# Tuning a nanobody against an EthD domain-containing protein

The starting design is a 119-residue nanobody (VHH) that meets its target, an EthD domain-containing protein, with all three CDR loops. CDR1 and CDR3 lie along a helical stretch, while CDR2 reaches a hydrophobic patch where helix and strand meet. Every structure and binding effect described here is predicted by computation, not measured.

Target sequence: MTYTVTVLYPNEVEAKYNYEYYLSHHMPLVDKHWKKYNLQGWNVLKFGPGPTEDRIPYSFGCTLFFEDERAVKRAFEGPEAGDVLGDIENFSNKQPSFLFGEQIGTGGSVGGD

Starting nanobody: QVKLEESGGGLVQAGRSLRLSCAASEHISNGYKLGWFRQAPGKERESVAVIQVALDIASYADSVKGRFTISRDNAKKTLYLQMNSLKPEDTAVYYCAAYFLSRPGEPSWGQGTQVTVSS

Predicted complex (target, then binder):
Amino acid sequence: MTYTVTVLYPNEVEAKYNYEYYLSHHMPLVDKHWKKYNLQGWNVLKFGPGPTEDRIPYSFGCTLFFEDERAVKRAFEGPEAGDVLGDIENFSNKQPSFLFGEQIGTGGSVGGD
Amino acid sequence: QVKLEESGGGLVQAGRSLRLSCAASEHISNGYKLGWFRQAPGKERESVAVIQVALDIASYADSVKGRFTISRDNAKKTLYLQMNSLKPEDTAVYYCAAYFLSRPGEPSWGQGTQVTVSS
């Protein structure tokens, strides 16, 4: 069962994020190091106020799609994790939140084969 | 190289509580694991509690689960070990450690702080 890791960076006045580094360096580093642990895909979202213009708790983040929960465990416990996680300070002055979870449903044609 | 300094050890009666602190000389990167280890006389050093900095998720030795709590204060660059319901078996020198996950380099160790639990 597909297992996901969602990484969210807080929306705070002191936060400083380098989105170019994140997309051009960090995410390729994650892909390079964790492909062997069956990282199957990822996306990156930049959050905005939406139609209600409400306060948003997170500025941006990614979702990593792994084959299963064991794949996530191997990646985060593997020898590459220090380099992947240590790279965060090169694009963020804030610690992200990590959400781990099984994909329990999908719908529509998005990402269909 | 980060320097670590433990404090808060001492002599305490069984059933009581003690809080250890570990001050780091500099900010600890998200690529690190932090932990408390202990060594009783004549025994090998053993892991007590470990936290991965980025995930902020702790794990504990079975012998201390439910009694000990590891935590951090990033602003103060300090790692804590709250030790409740202390037993004489908890008597040991307690060490703070930091190590980088990607490199099998040597951990940075503190000097140790003695905890002695009397009956």

Numbering is sequential along each chain and follows no antibody scheme. In CDR1, S29 hydrogen-bonds to target E89. In CDR2, V53 and A54 make backbone hydrogen bonds to target Q95, A54 rests against target L85 and F98, and L55 nestles among target F76, F98 and F100. In CDR3, the binder's own F100 lies over target G82, L101 covers target A81 and G82, and S102 hydrogen-bonds to the backbone of target P79 and G82.

Each variant is built on the current lead, meaning the best design so far, and every replacement is in the binder.

## The loops around the target helix

Replacing G with I at position 31 and L with F at position 101 is predicted to be very harmful. Binder G31 originally grazes target G82, L85 and G86, and L101 covers the neighboring helix surface. The variant has no reliable pose, so its new contacts cannot be read. Glycines let two backbones approach closely, and added bulk may prevent that, though either replacement could be responsible.

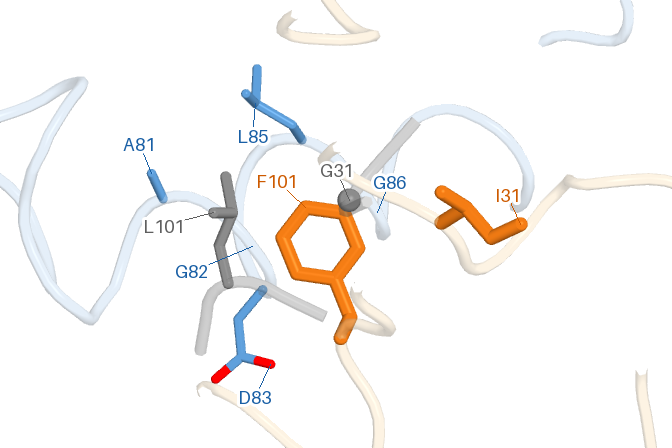
G to I at position 31 and L to F at position 101, overlaid on the earlier pose near target A81, G82, L85 and G86, with old side chains gray, new ones orange and target residues blue. Dashes in these pictures mark polar contacts in a single prediction; some don't hold up in repeat predictions, and the text doesn't count them.

With D to G at position 56 and R to Y at position 103, the design underperforms badly in silico. Neither D56 in CDR2 nor R103 in CDR3 holds a steady contact with the target, so the contacts do not explain why the pose becomes uncertain.

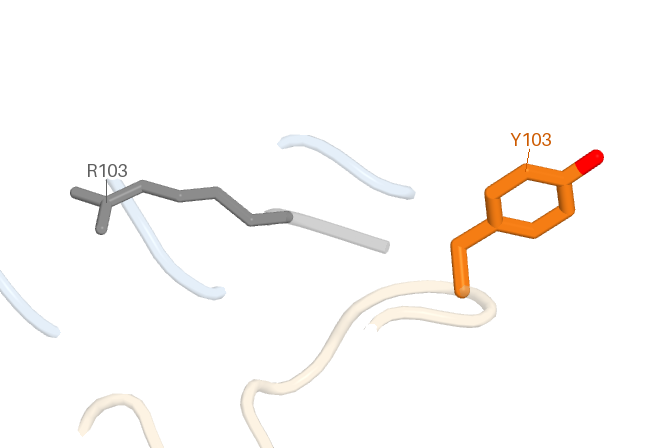
R to Y at position 103, overlaid on the earlier pose, with no target residue near enough to draw.

G to L at position 31, paired with F to W at position 100, is predicted to be strongly harmful. Both original residues face target G82, and the variant cannot be placed with confidence. Leucine and tryptophan each add volume, which may crowd the helix from CDR1 and CDR3 at once.

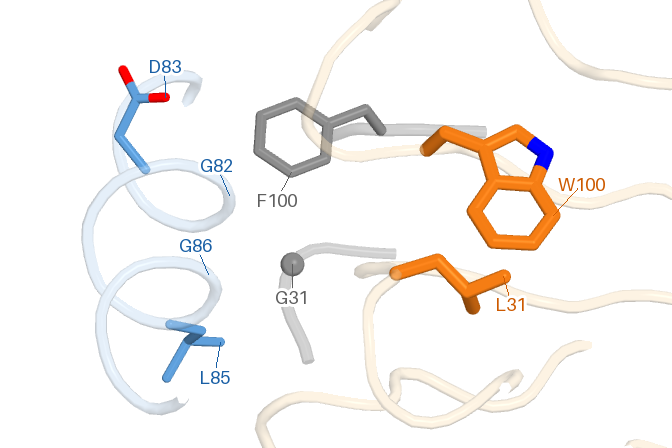
G to L at position 31 and F to W at position 100, laid onto the earlier pose beside target G82, D83, L85 and G86.

## The hydrophobic patch and the surface at target G82

A variant carrying A to Y at position 54 and F to L at position 100 underperforms by a wide margin in silico. The methyl group of binder A54 fits against target L85 and F98 while its backbone bonds to Q95. A tyrosine ring may be too large to preserve that arrangement. Leucine also removes the flat ring over target G82, and no dependable pose remains.

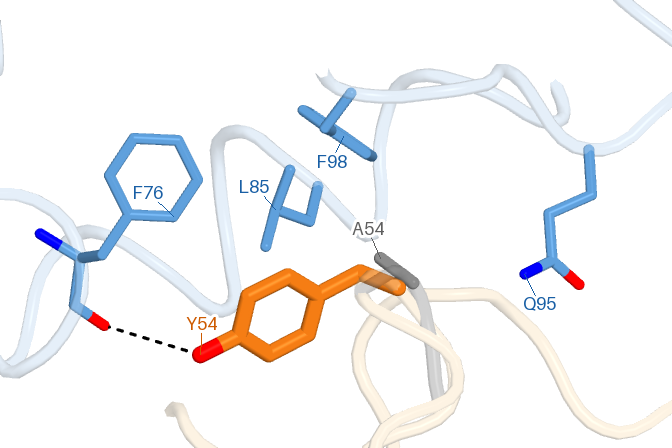
A to Y at position 54, with target F76, L85, Q95 and F98.

Combining F to L at position 100 with S to V at position 102 is predicted to do considerable harm. The hydroxyl of binder S102 bonds to the target backbone at P79 and G82, which valine's hydrocarbon side chain cannot do. That loss could account for the unsettled pose, but the leucine is again a possible contributor.

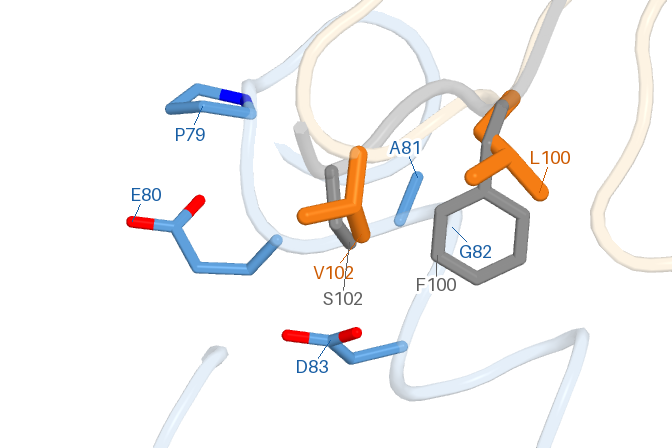
F to L at position 100 and S to V at position 102, superimposed on the earlier pose along target P79 to D83.

L to F at position 55 comes with F to I at position 100, and the pair greatly underperforms in silico. Binder L55 sits among target F76, F98 and F100, whereas the variant finds no convincing position. An aromatic patch does not necessarily welcome another ring, and leucine's smaller, branched shape may fit it better. The effect of the isoleucine cannot be separated out.

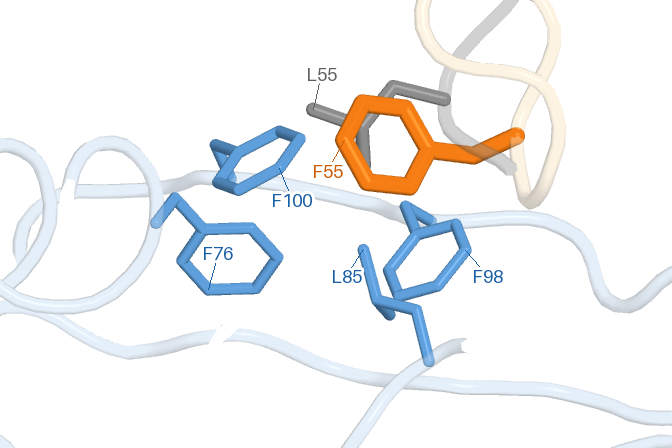
L to F at position 55, with target F76, L85, F98 and F100.

The prediction for A to F at position 54 with F to Q at position 100 is very harmful. Alanine's snug contact with target L85 and F98 and the ring's contact with target G82 give way to an uncertain pose. Phenylalanine lacks tyrosine's hydroxyl, so if position 54 is the trouble in both variants, size is the likelier cause. Both, however, also alter position 100.

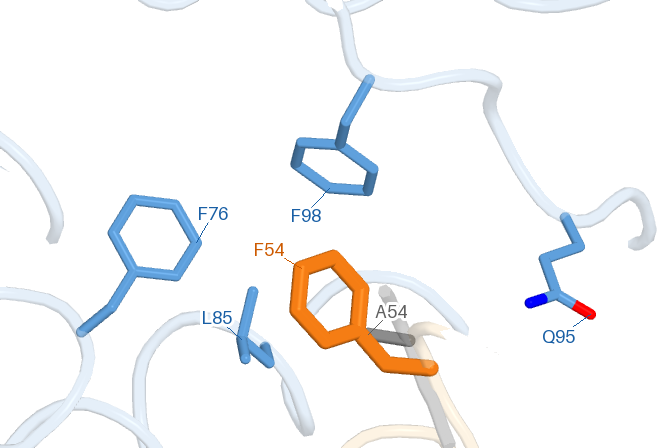
A to F at position 54, beside target F76, L85, Q95 and F98.

Q to N at position 52 together with F to H at position 100 outperforms the starting design in silico. Binder N52 only brushes target L85, as glutamine does, and H100 lies on target G82 just as phenylalanine does. Histidine keeps a flat ring but is smaller and more polar, which may suit a spot next to target D83. The contacts at these positions are unchanged, though, and do not show which replacement helps. Both carry forward in the current lead.

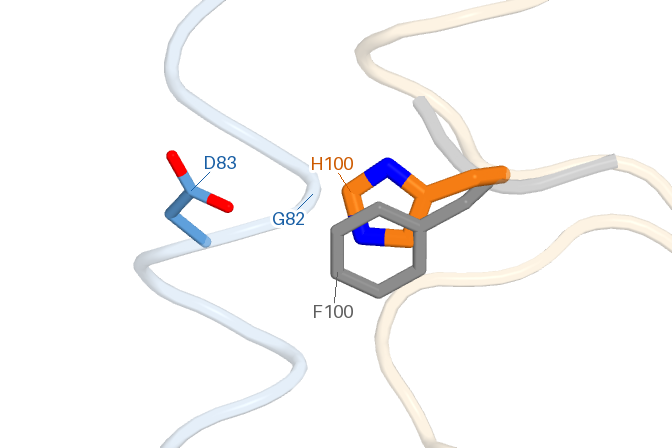
F to H at position 100, with target G82 and D83.

Changing H to T at position 100 and S to L at position 102 is predicted to be severely harmful. Threonine gives up the ring lying on target G82, and leucine has no hydroxyl for the backbone of target P79 and G82. No trustworthy pose emerges, plausibly because CDR3 loses both kinds of interaction.

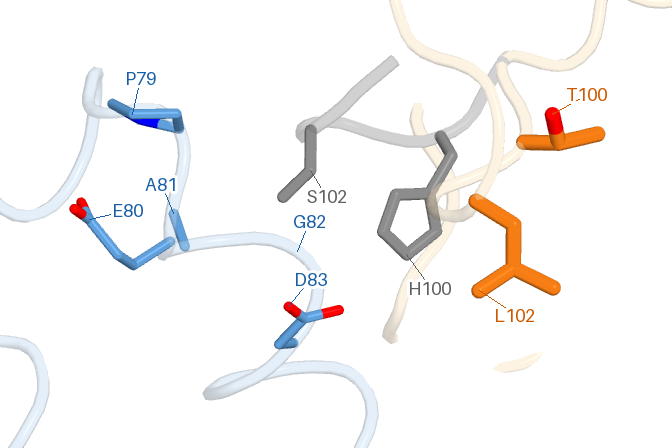
H to T at position 100 and S to L at position 102, overlaid on the earlier pose along target P79 to D83.

## CDR1 and the region around target E89 and Q95

A design with S to E at position 29 and V to L at position 53 heavily underperforms the current lead in silico. In that lead, binder S29 only skims target G86 and E89, and V53 bonds through its backbone to target Q95. The variant's placement is unresolved. Glutamate may be repelled by E89, or leucine may shift the CDR2 backbone.

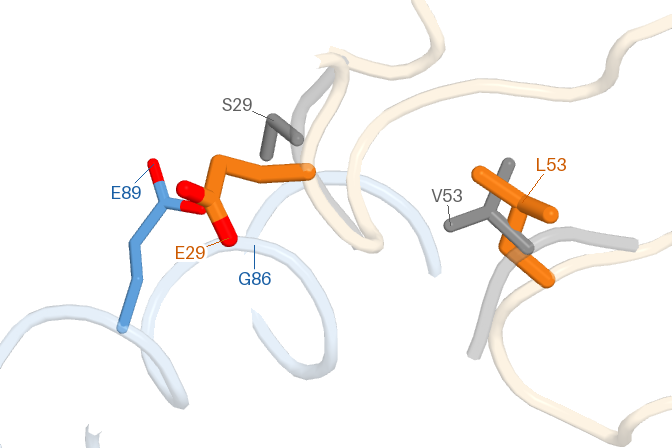
S to E at position 29 and V to L at position 53, laid onto the earlier pose with target G86 and E89.

N to F at position 30, along with Y to I at position 99, is predicted to be helpful. Binder N30 hydrogen-bonds to target Q95, and F30 trades that bond for broader packing against I88, Q95 and P96. The backbone bond from binder A54 to Q95, missing in the preceding lead, also returns. Position 99 has no steady target contact with either residue. A ring covering the nonpolar surfaces of isoleucine and proline is therefore the more visible explanation, although an indirect effect of I99 remains possible. The current lead takes on both replacements.

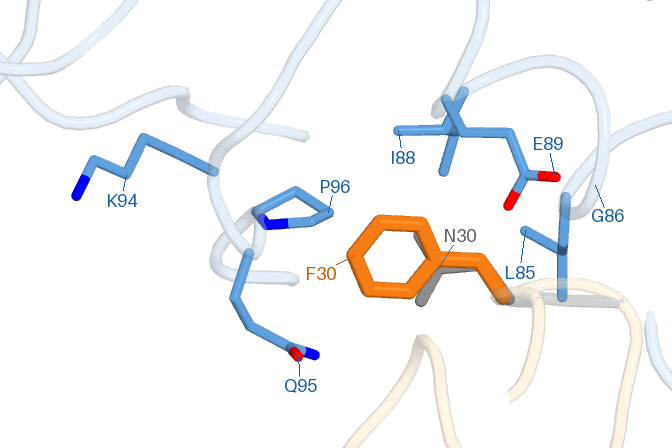
N to F at position 30, with target I88, E89, Q95 and P96 among the residues shown.

Adding L to M at position 34 and G to D at position 105 gives a design that outperforms the current lead in silico. Neither position, in CDR1 and CDR3 respectively, steadily touches the target before or after. Elsewhere, binder H27 gains a hydrogen bond to target E89, and F30 extends its packing to E89 as well. This suggests a subtle repositioning of CDR1, which cannot be assigned to either replacement alone. M34 and D105 are both kept.

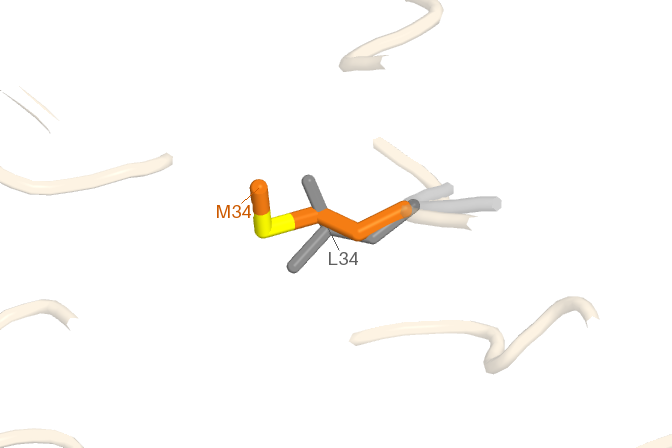
L to M at position 34, with no target residue close enough to show.

F to D at position 30 plus G to M at position 31 is predicted to be highly harmful. Binder F30 lies against target I88, E89, Q95 and P96, with a backbone bond to E89, while the variant has no credible pose. Aspartate removes the ring and brings a negative charge near E89. Methionine adds a long side chain where G31 approaches the helix, so either change could be disruptive.

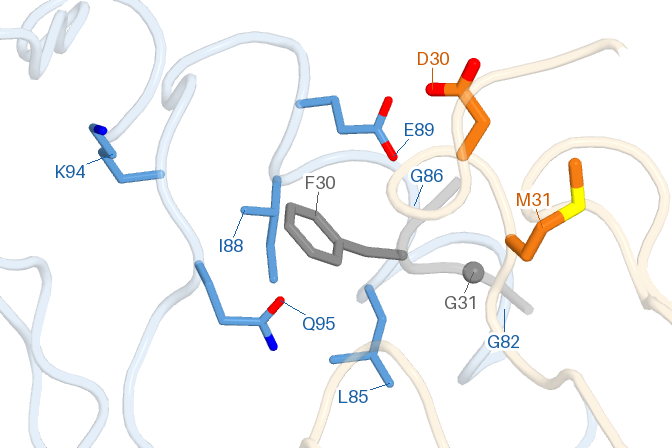
F to D at position 30 and G to M at position 31, superimposed on the earlier pose near target L85, G86, I88, E89 and Q95.

## Along the helix and its flanks

With S to F at position 29 and L to T at position 101, the variant underperforms sharply in silico. Binder S29 lightly touches target G86 and E89, and L101 rests on G82. The new residues cannot be reliably located against the target. A ring may be too bulky at position 29, or the shorter, more polar threonine may cover G82 poorly.

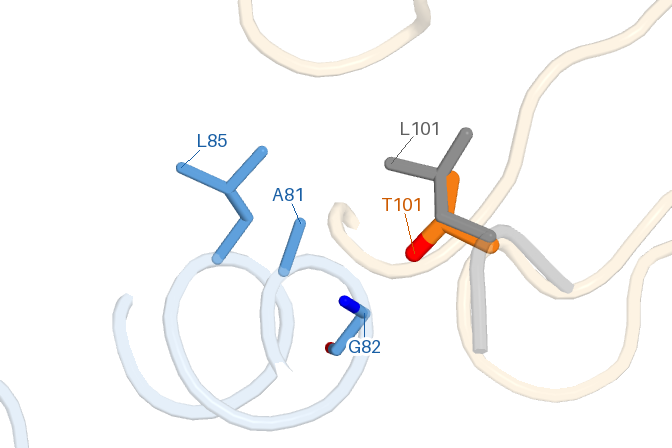
L to T at position 101, overlaid on the earlier pose beside target A81, G82 and L85.

Substantial harm is predicted for G to L at position 31 combined with L to T at position 55. The former adds bulk beside target G82, L85 and G86, and the latter offers less hydrophobic surface to target F76, F98 and F100. Either could explain why no clear pose is found.

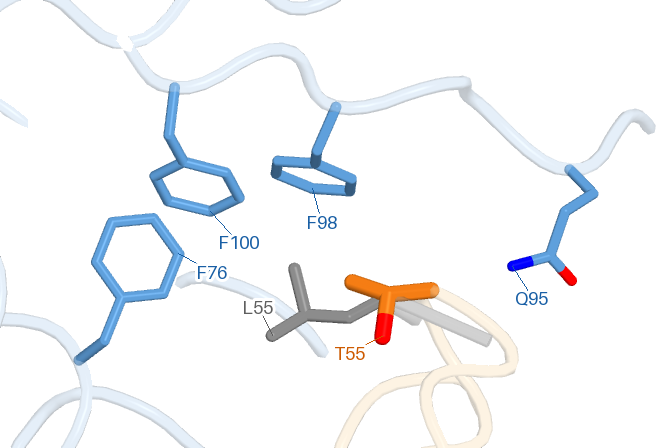
L to T at position 55, laid onto the earlier pose with target F76, Q95, F98 and F100.

Replacing F with W at position 30 and D with E at position 56 is predicted to be harmless, leaving the design about level with the current lead. Binder W30 keeps the packing against target I88, E89 and Q95 and the backbone bond to E89. It exchanges P96 for K94 and adds a hydrogen bond to Q95. Binder E56 leans on Q95, which the shorter D56 hardly reaches. Elsewhere, binder S102 gains a bond to the backbone of target D83, while H27 loses its bond to target E89. The gains and losses may cancel, and neither replacement is carried forward.

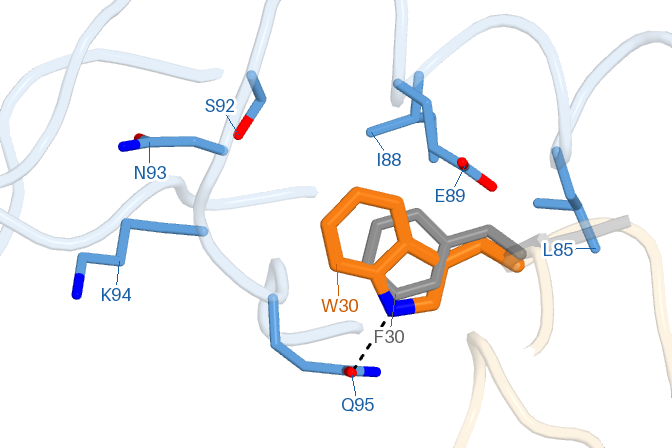
F to W at position 30, with target I88, E89, K94 and Q95 among its neighbors.

G to V at position 31 with S to T at position 102 underperforms severely in silico. Binder G31 skims the helix and S102 bonds to the backbone of target P79 and G82, but the variant lacks a well-defined pose. Threonine keeps a hydroxyl, so the cause may be steric: both new side chains branch right next to the backbone, where space seems scarce.

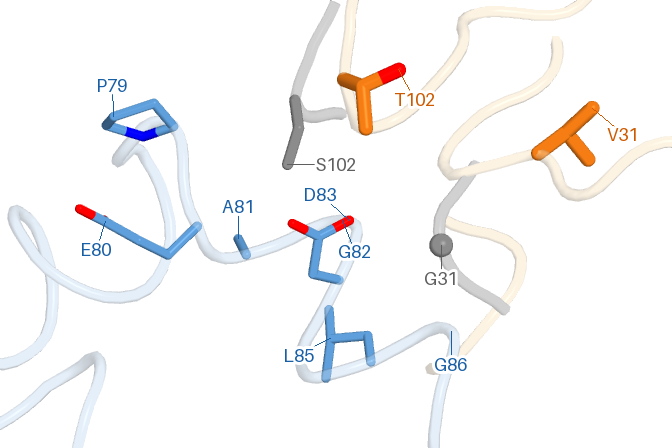
G to V at position 31 and S to T at position 102, overlaid on the earlier pose near target P79, G82, L85 and G86.

## The interface as a whole

The best design carries N to F at position 30, L to M at 34, Q to N at 52, Y to I at 99, F to H at 100 and G to D at 105. It far outperforms the starting design in silico, and its predicted interface is moderately confident.

Final nanobody: QVKLEESGGGLVQAGRSLRLSCAASEHISFGYKMGWFRQAPGKERESVAVINVALDIASYADSVKGRFTISRDNAKKTLYLQMNSLKPEDTAVYYCAAIHLSRPDEPSWGQGTQVTVSS

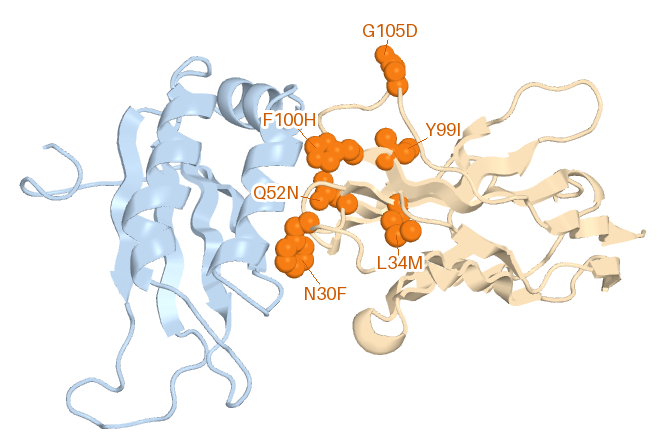
The whole final complex, with the target pale blue, the binder pale orange and side chains that differ from the start as orange spheres.

Since the replacements all come in pairs, preferences at single positions are inferences. In CDR1, the predictions favor an aromatic residue at position 30, F or W, against target I88, E89 and Q95, with H27 able to bond to E89. In CDR2, they favor V53 and a small A54 presenting their backbones to target Q95, and leucine at position 55 for the patch formed by target F76, F98 and F100. In CDR3, they favor a compact ring at position 100 and leucine at 101 over target G82, with serine at 102 reaching the target backbone.

The predictions argue against bulk at binder position 31, where every variant lacking glycine fares much worse. Rings at 29 or 54, acidic residues at 29 or 30 near target E89, and anything larger than serine at 102 also look risky. In these models, the target wants small residues where the loops pass closest to its helix, and larger hydrophobic side chains where a nonpolar surface has room for them.